The target is an EfeO-type cupredoxin-like domain-containing protein from the Terrabacteria group.

Target sequence: MSPAQRVPLRAAATAGCAVLVLASCTNTQASINRRPQGGTATASAVDGLQQIIVKTGDTYRFDPATIIVHPGRVRVVLINTGKGAPHNWTLRGDAIGLGTPLASSGQTKTATFDAPAPGHYTVVCTIHEKQGQTGQLVVLKN

The binder was a nanobody of 113 residues.

Starting sequence: QVQLQESGGGLVQPGGSLRLSCAASGTFHSEGQLGWYRQAPGKERELVASIYGDGDTQYAESVEGRFTISRDNVKNTLYLQMNSLKPEDTAMYYCRDFFSRSWGQGTQVTVSS

Predicted complex (target, then binder):
């Protein structure tokens, strides 16, 4: 029995995808345009600091989007792997302004700070919040 | 906790210059961010300038080219050199140590003829 493409028309499902607004094509398009849900990472100890590496770039998102830390000193290492716009990593709200400098394409910038009180803190890129470049800092009680 | 005290404010004519200082009771963290904020009457406090541990600086658009932020880690002092002052620069100016999340008490700058 040959796997002949009985349904090369069904290729509509494969290719183009698009026409039936097949889930695969829609999912592919949605994946391209969708803001990432964001991964979560817990800091590793480096030089007596809780260090987390955060990548960012031309998708205007943080990877991971959520970082989890304990009380104590934290270093966030922001790496811009994109080719276009600069980005930063900044806490919003009453802890305003705490963050990295803008990292241009290919740059790495750091933020080093004592963790704020246990709780959840919104993270933004100060120039791309409207484009959905957001994340979270979670400070554990212990 | 680091205690911060601003000084160097005052009354100055338009086009004049002032240099603000922010003295700290403890040591600024060498990787920590420091900044100057200002608040005019009836307005929200806004970030004016930041300096980072690697020496990078960031300025509000309204002051770029006229203001210069600097730090002296030996003296534990943050500075703001303000040139070409305008009436719109009239505000209470505060320094902030982002690492310790401390604020100063503020120093008044008034630009008026």
């Amino acid at each position: 029995m040959s796997p002949a493409q009985r349904v090369p028309l069904r290729a509509a499902a494969t290719a183009g995808c698009a026409v039936l607004v097949l889930a695969s094509c829609t999912n592919t398009q949605a994946s391209i345009n969708r803001r990432p849900q964001g991964g979560t990472a817990t800091a590793s100890a480096v030089d007596g600091l809780q260090q987390i590496i955060v990548k960012t770039g031309d998708t205007y998102r943080f990877d991971p989007a959520t970082i989890i830390v304990h009380p104590g000193r934290v270093r966030v290492v922001l790496i811009n792997t994109g080719k276009g716009a600069p980005h930063n990593w900044t806490l919003r709200g009453d802890a305003i302004g705490l963050g990295t400098p803008l990292a241009s394409s290919g740059q790495t910038k750091t933020a080093t700070f004592d963790a704020p009180a246990p709780g959840h803190y919104t993270v933004v890129c100060t120039i791309h919040e409207k484009q959905g470049q957001t994340g979270q800092l979670v400070v554990l009680k212990n | 906790q680091v205690q911060l005290q601003e000084s160097g404010g005052g009354l100055v004519q338009p086009g004049g210059s002032l240099r603000l200082s922010c003295a700290a009771s403890g040591t600024f963290h060498s990787e920590g961010q420091l900044g100057w904020y200002r608040q005019a009457p009836g307005k929200e406090r806004e970030l004016v300038a930041s300096i980072y541990g690697d020496g990078d600086t960031q300025y509000a658009e309204s002051v770029e080219g006229r203001f210069t932020i600097s730090r002296d880690n030996v003296k534990n002092t943050l500075y703001l050199q303000m040139n070409s002052l305008k009436p719109e620069d009239t505000a209470m100016y505060y320094c902030r140590d982002f690492f310790s999340r401390s604020w100063g008490q503020g120093t008044q700058v008034t630009v008026s003829s």

The site combined strand residues, including Arg73, Arg75, Lys109 and Thr112 to Asp114, with loop residues, including Ile96 to Pro101 and Pro116. Numbering runs sequentially along each chain rather than following an antibody scheme. All structures and binding outcomes here were predicted in silico, not measured. Each variant was compared with the parent sequence, the best design up to that point.

## Variant 1

Introducing Y52R+F99Y gave looser predicted binding. In the parent, Tyr52 of CDR2 lay against the target's Thr100 and Pro101, and Phe99 of CDR3 against its Arg73, Thr112 and Phe113. The variant could not be placed reliably. Either added polarity may have been unwelcome, and the parent was kept.

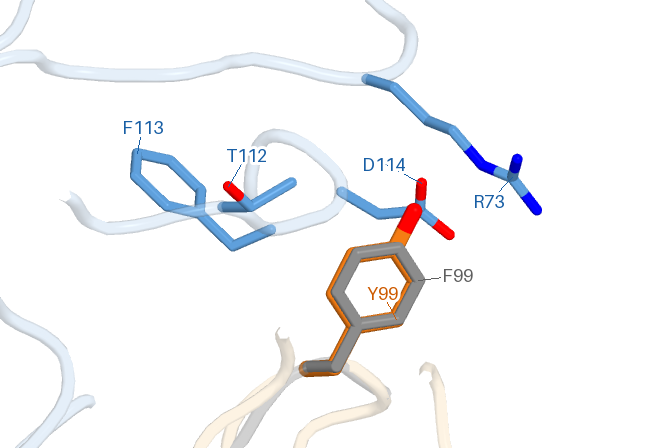
F99Y overlaid on the parent's pose near Arg73, Thr112, Phe113 and Asp114, with the old side chain gray, the new one orange and target residues blue. Dashes in these pictures mark polar contacts in a single prediction; some don't hold up in repeat predictions, and the text doesn't count them.

## Variant 2

Taken together, E31D+Q33N appeared to disfavor binding in the model. In CDR1, Glu31 had formed a salt bridge with target Arg75 and a hydrogen bond to Thr112, while Gln33 hydrogen-bonded to the target backbone at Gly97 and Gly99. Both changes shortened a side chain, perhaps costing reach, and no dependable pose emerged.

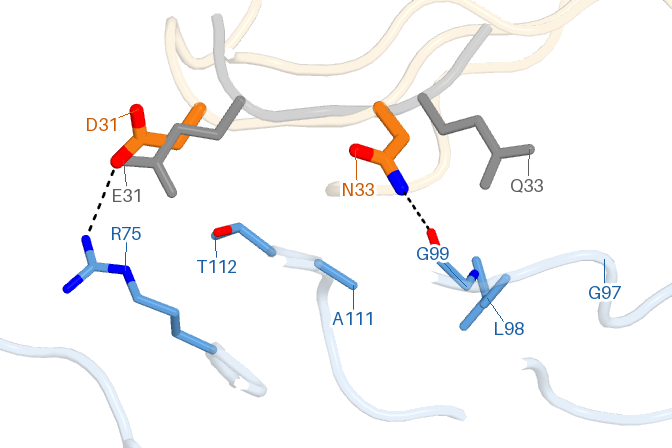
Q33N and E31D with target Arg75, Gly97, Gly99 and Thr112.

## Variant 3

R101Q outperformed the parent in predicted binding and was carried forward. Arg101 of CDR3 had rested on target Pro116, whereas Gln101 hydrogen-bonded to the backbone of target Asp114. A shorter, neutral amide seemed better suited to this exposed main chain.

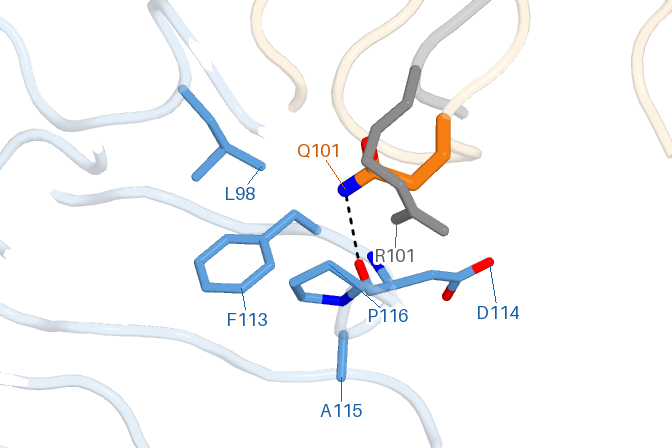
R101Q with target Phe113, Asp114, Ala115 and Pro116.

## Variant 4

Modeled next was H29R+Q33T+D56W, which appeared to impair binding severely. His29 of CDR1 had no stable contact, but Gln33 had bonded to the target backbone, and Asp56 of CDR2 had touched target Pro101 and paired with Lys109. Threonine is shorter and tryptophan uncharged, so both polar links were at risk, though no reliable pose was available to confirm this.

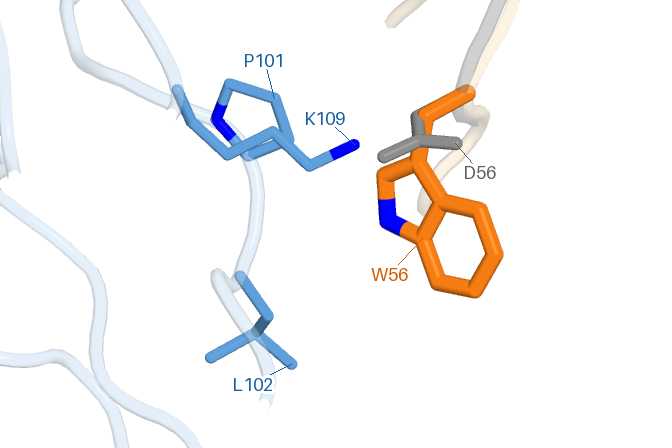
D56W overlaid on the parent's pose near target Pro101, Leu102 and Lys109.

## Variant 5

With D56E+Q58D+F99D, predicted binding became much looser. Position 56 stayed acidic, and Gln58 of CDR2 had made no lasting contact. The likeliest culprit was replacing Phe99, by now also backbone-bonded to target Asp114, with a small acid in a spot suited to a ring. The variant's placement was uncertain, and no change was isolated.

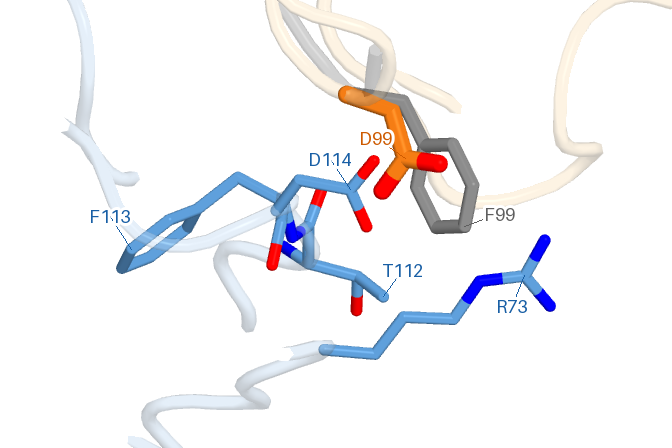
F99D overlaid on the parent's pose near target Arg73, Thr112, Phe113 and Asp114.

## Variant 6

As a group, H29S+E31D+D56E strongly disfavored modeled binding. Both acids kept their charge but changed length, one opposite target Arg75 and the other opposite Lys109, while His29 had no regular partner. Without a trustworthy pose, the contacts did not explain the size of the loss.

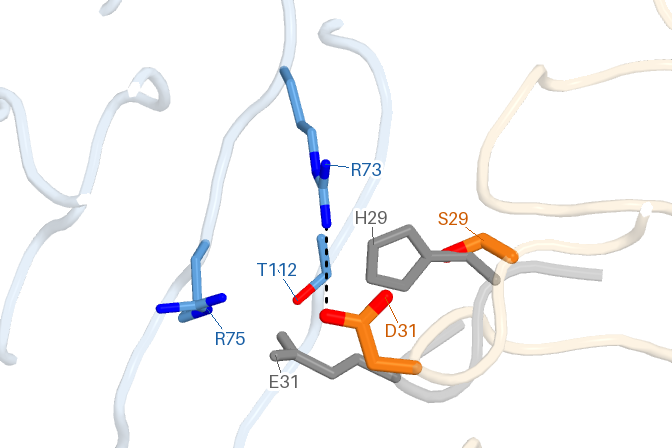
E31D and H29S with target Arg73, Arg75 and Thr112.

## Variant 7

Y52M+F98M+F99M underperformed the parent in predicted binding. Met99 preserved the contacts of Phe99, but Met52 lost target Thr100, and Met98 in CDR3 touched target Gly97 without reaching Leu98. Binder His29 gained a hydrogen bond to target Arg73. Against that, the binder's Gln33 lost target Gly99, its Asp54 lost Lys109, and its Asp56 lost Pro101. The flexible methionines may have supported the interface less well than the rings.

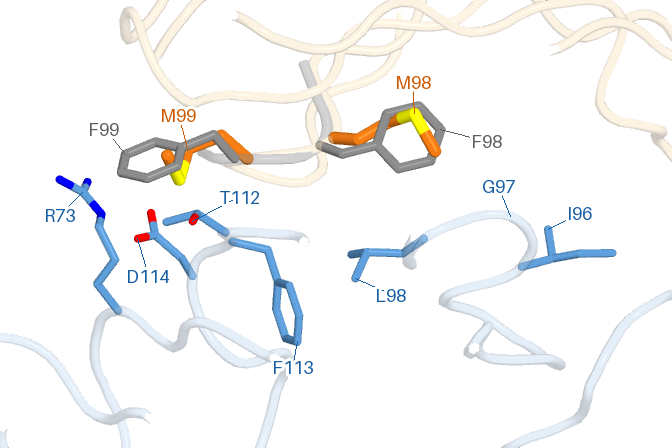
F99M and F98M with target Arg73, Gly97, Leu98, Thr112 and Phe113.

## Variant 8

The model indicated that Q58S+R96W+Q101S greatly impaired binding. Two CDR3 hydrogen bonds to the target backbone were at stake: binder Arg96 to target Ile96, and binder Gln101 to target Asp114. Bulky tryptophan and short serine were probably poor substitutes, but the complex was too uncertain to tell.

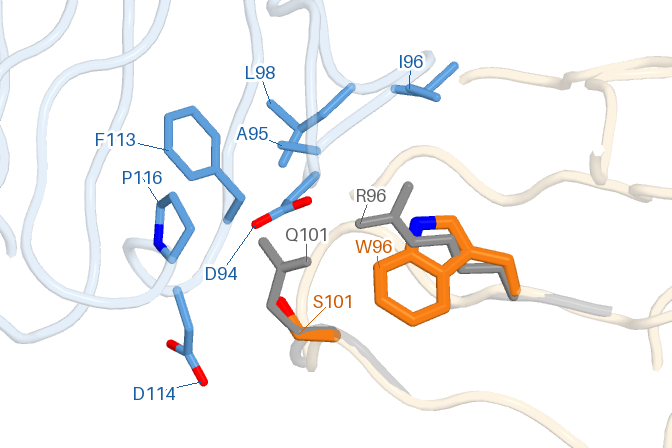
Q101S and R96W overlaid on the parent's pose near target Asp94, Ile96, Asp114 and Pro116.

## Variant 9

Introducing R96S gave much looser predicted binding and no convincing pose. Serine probably could not reach the backbone of target Ile96 as arginine had, and it removed a positive charge near target Asp94.

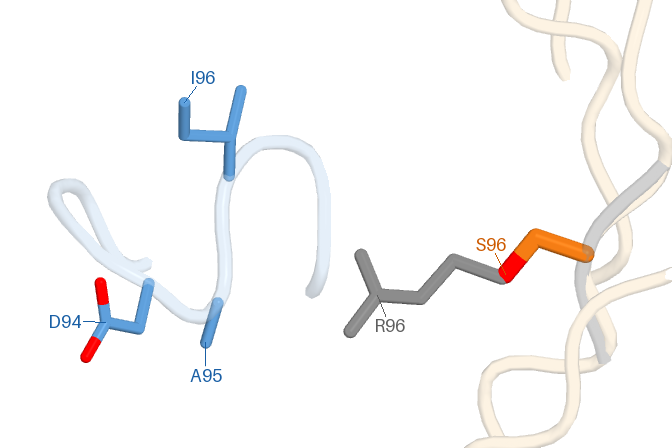
R96S overlaid on the parent's pose near target Asp94, Ala95 and Ile96.

## Variant 10

Taken on its own, E31R was predicted to disfavor binding strongly. It replaced the salt-bridge partner of target Arg75 with a like charge. Repulsion was a plausible cause, although the variant could not be positioned with confidence.

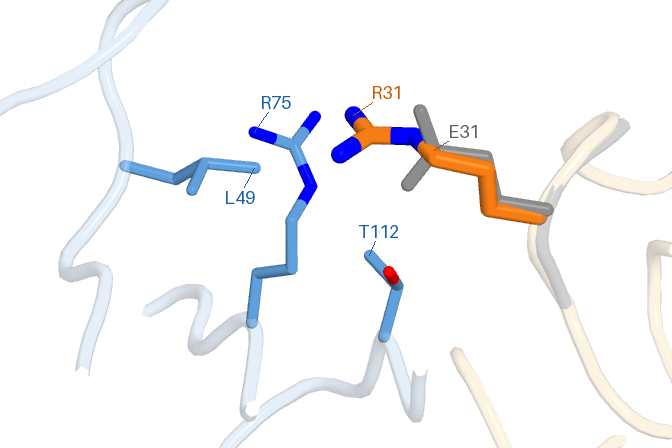
E31R overlaid on the parent's pose near target Leu49, Arg75 and Thr112.

## Variant 11

E31D+Y52F+F98L far outperformed the parent in predicted binding and replaced it. Asp31 gave up the salt bridge and hydrogen bond of Glu31, only grazing target Thr112. Phe52 kept the packing on target Thr100 and Pro101 without a hydroxyl. Binder Leu98 met target Leu98 but no longer Gly97, and binder Gln101 gained packing on target Pro116. A better nonpolar fit was possible, but the contacts did not account for so large a gain, and no single change could be credited.

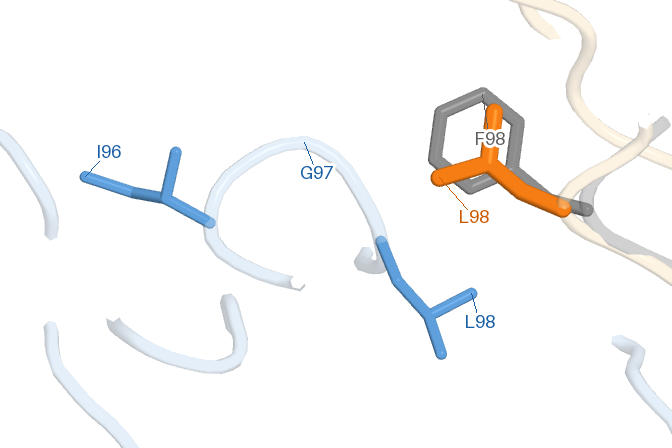
F98L with target Ile96, Gly97 and Leu98.

## Variant 12

In the model, R96K+S100T enhanced binding, and both CDR3 changes were kept. By then, binder Arg96 only brushed target Asp94 and Ala95, and Lys96 brushed Asp94 alone, preserving the positive charge. Thr100, like the serine before it, sat at the edge of target Asp114. These faint contacts left the improvement unexplained.

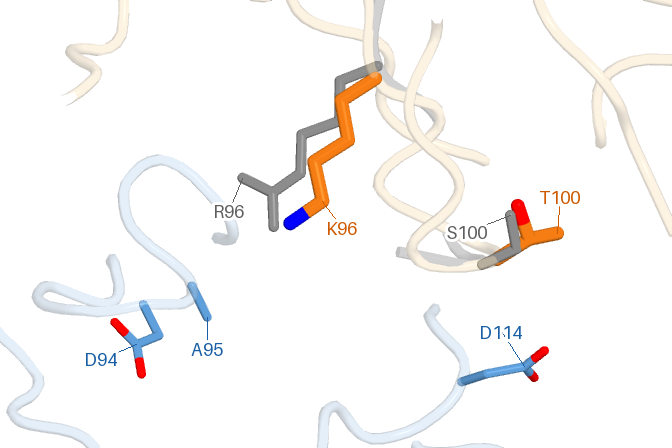
R96K and S100T with target Asp94, Ala95 and Asp114.

## Variant 13

With D31N, predicted binding loosened sharply and the pose became unreliable. Asp31 had only lightly touched target Arg75 and Thr112. Because asparagine is nearly the same size, the result suggested that negative charge mattered here even without a salt bridge.

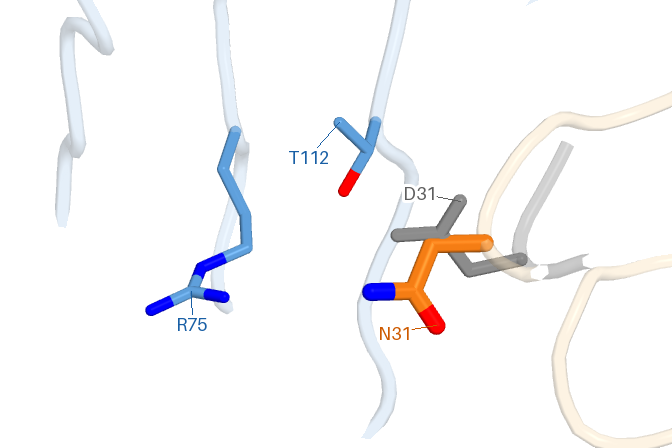
D31N with target Arg75 and Thr112.

## Variant 14

F52I alone appeared to disfavor binding heavily, and the model found no secure placement. Phe52 had covered target Thr100 and Pro101. Flat aromatic rings stack well on proline, and branched isoleucine, though also hydrophobic, probably could not offer that face.

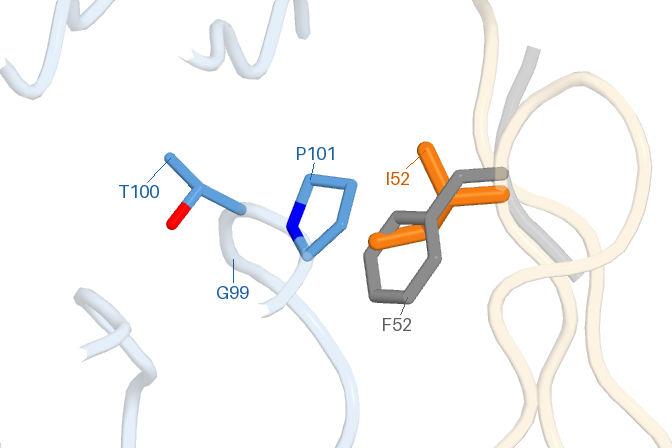
F52I with target Gly99, Thr100 and Pro101.

## Variant 15

D56E+K96Q+F99V fell far below the parent in predicted binding. Glu56 retained target Pro101 and the Lys109 salt bridge, while Gln96 lost the light contact with target Asp94. Val99 kept target Arg73 and the backbone bond to Asp114, but stopped packing on Thr112, Phe113 and Asp114. The smaller side chain at 99 and the lost charge at 96 were both plausible causes.

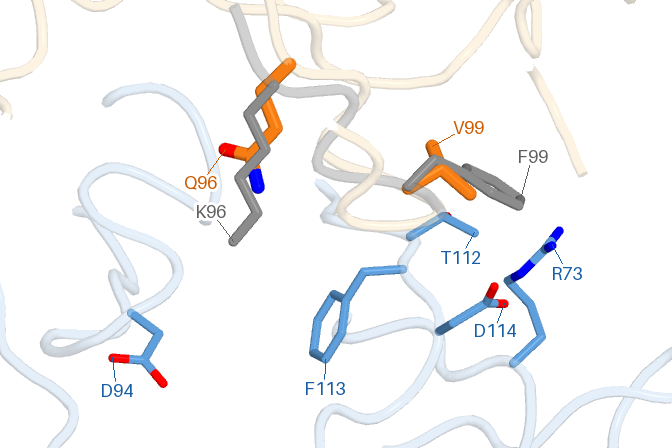
F99V and K96Q with target Arg73, Asp94, Thr112, Phe113 and Asp114.

## Variant 16

When D56W was modeled, it appeared to impair binding badly. Trp56 still touched target Pro101, and binder Phe52 gained contact with target Gly99, but the salt bridge from position 56 to Lys109 was gone. Packing evidently did not make up for the charge pair.

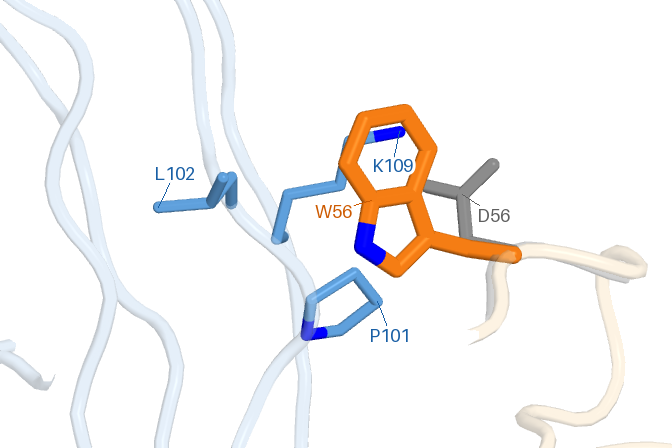
D56W with target Pro101, Leu102 and Lys109.

## What the predictions favored

The best design was variant 12, carrying E31D+Y52F+R96K+F98L+S100T+R101Q. Its predicted binding was far better than that of the starting sequence, and its interface was modeled with confidence.

Final sequence: QVQLQESGGGLVQPGGSLRLSCAASGTFHSDGQLGWYRQAPGKERELVASIFGDGDTQYAESVEGRFTISRDNVKNTLYLQMNSLKPEDTAMYYCKDLFTQSWGQGTQVTVSS

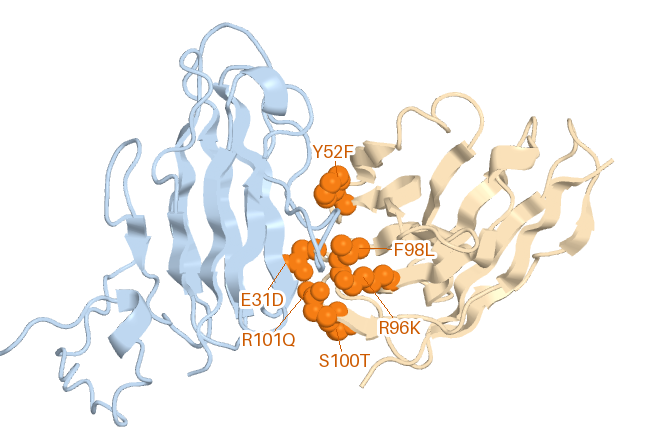
The final complex, with the target pale blue, the binder pale orange and the side chains that differ from the start as orange spheres.

The predictions favored a nonpolar core: an aromatic ring at binder position 52 over target Thr100 and Pro101, leucine at 98 against target Leu98, and phenylalanine at 99 across target Arg73 and Thr112 to Asp114. Around it, the binder's Gln33, framework Tyr37 and Gln101 hydrogen-bonded to the target backbone at Gly97 and Gly99, Ile96, and Asp114, respectively. Tyr37 and Asp54 were never varied, and positions 33, 98 and 99 changed only in combinations, so those preferences were less certain.

The model also favored complementary charge, with binder acids at 54 and 56 facing target Lys109, an acid at 31 near Arg75, and a base at 96 near Asp94. The clearest things to avoid were removing the charge at 31, 56 or 96, even where the contact looked slight, and trading the ring at 52 for a branched aliphatic side chain.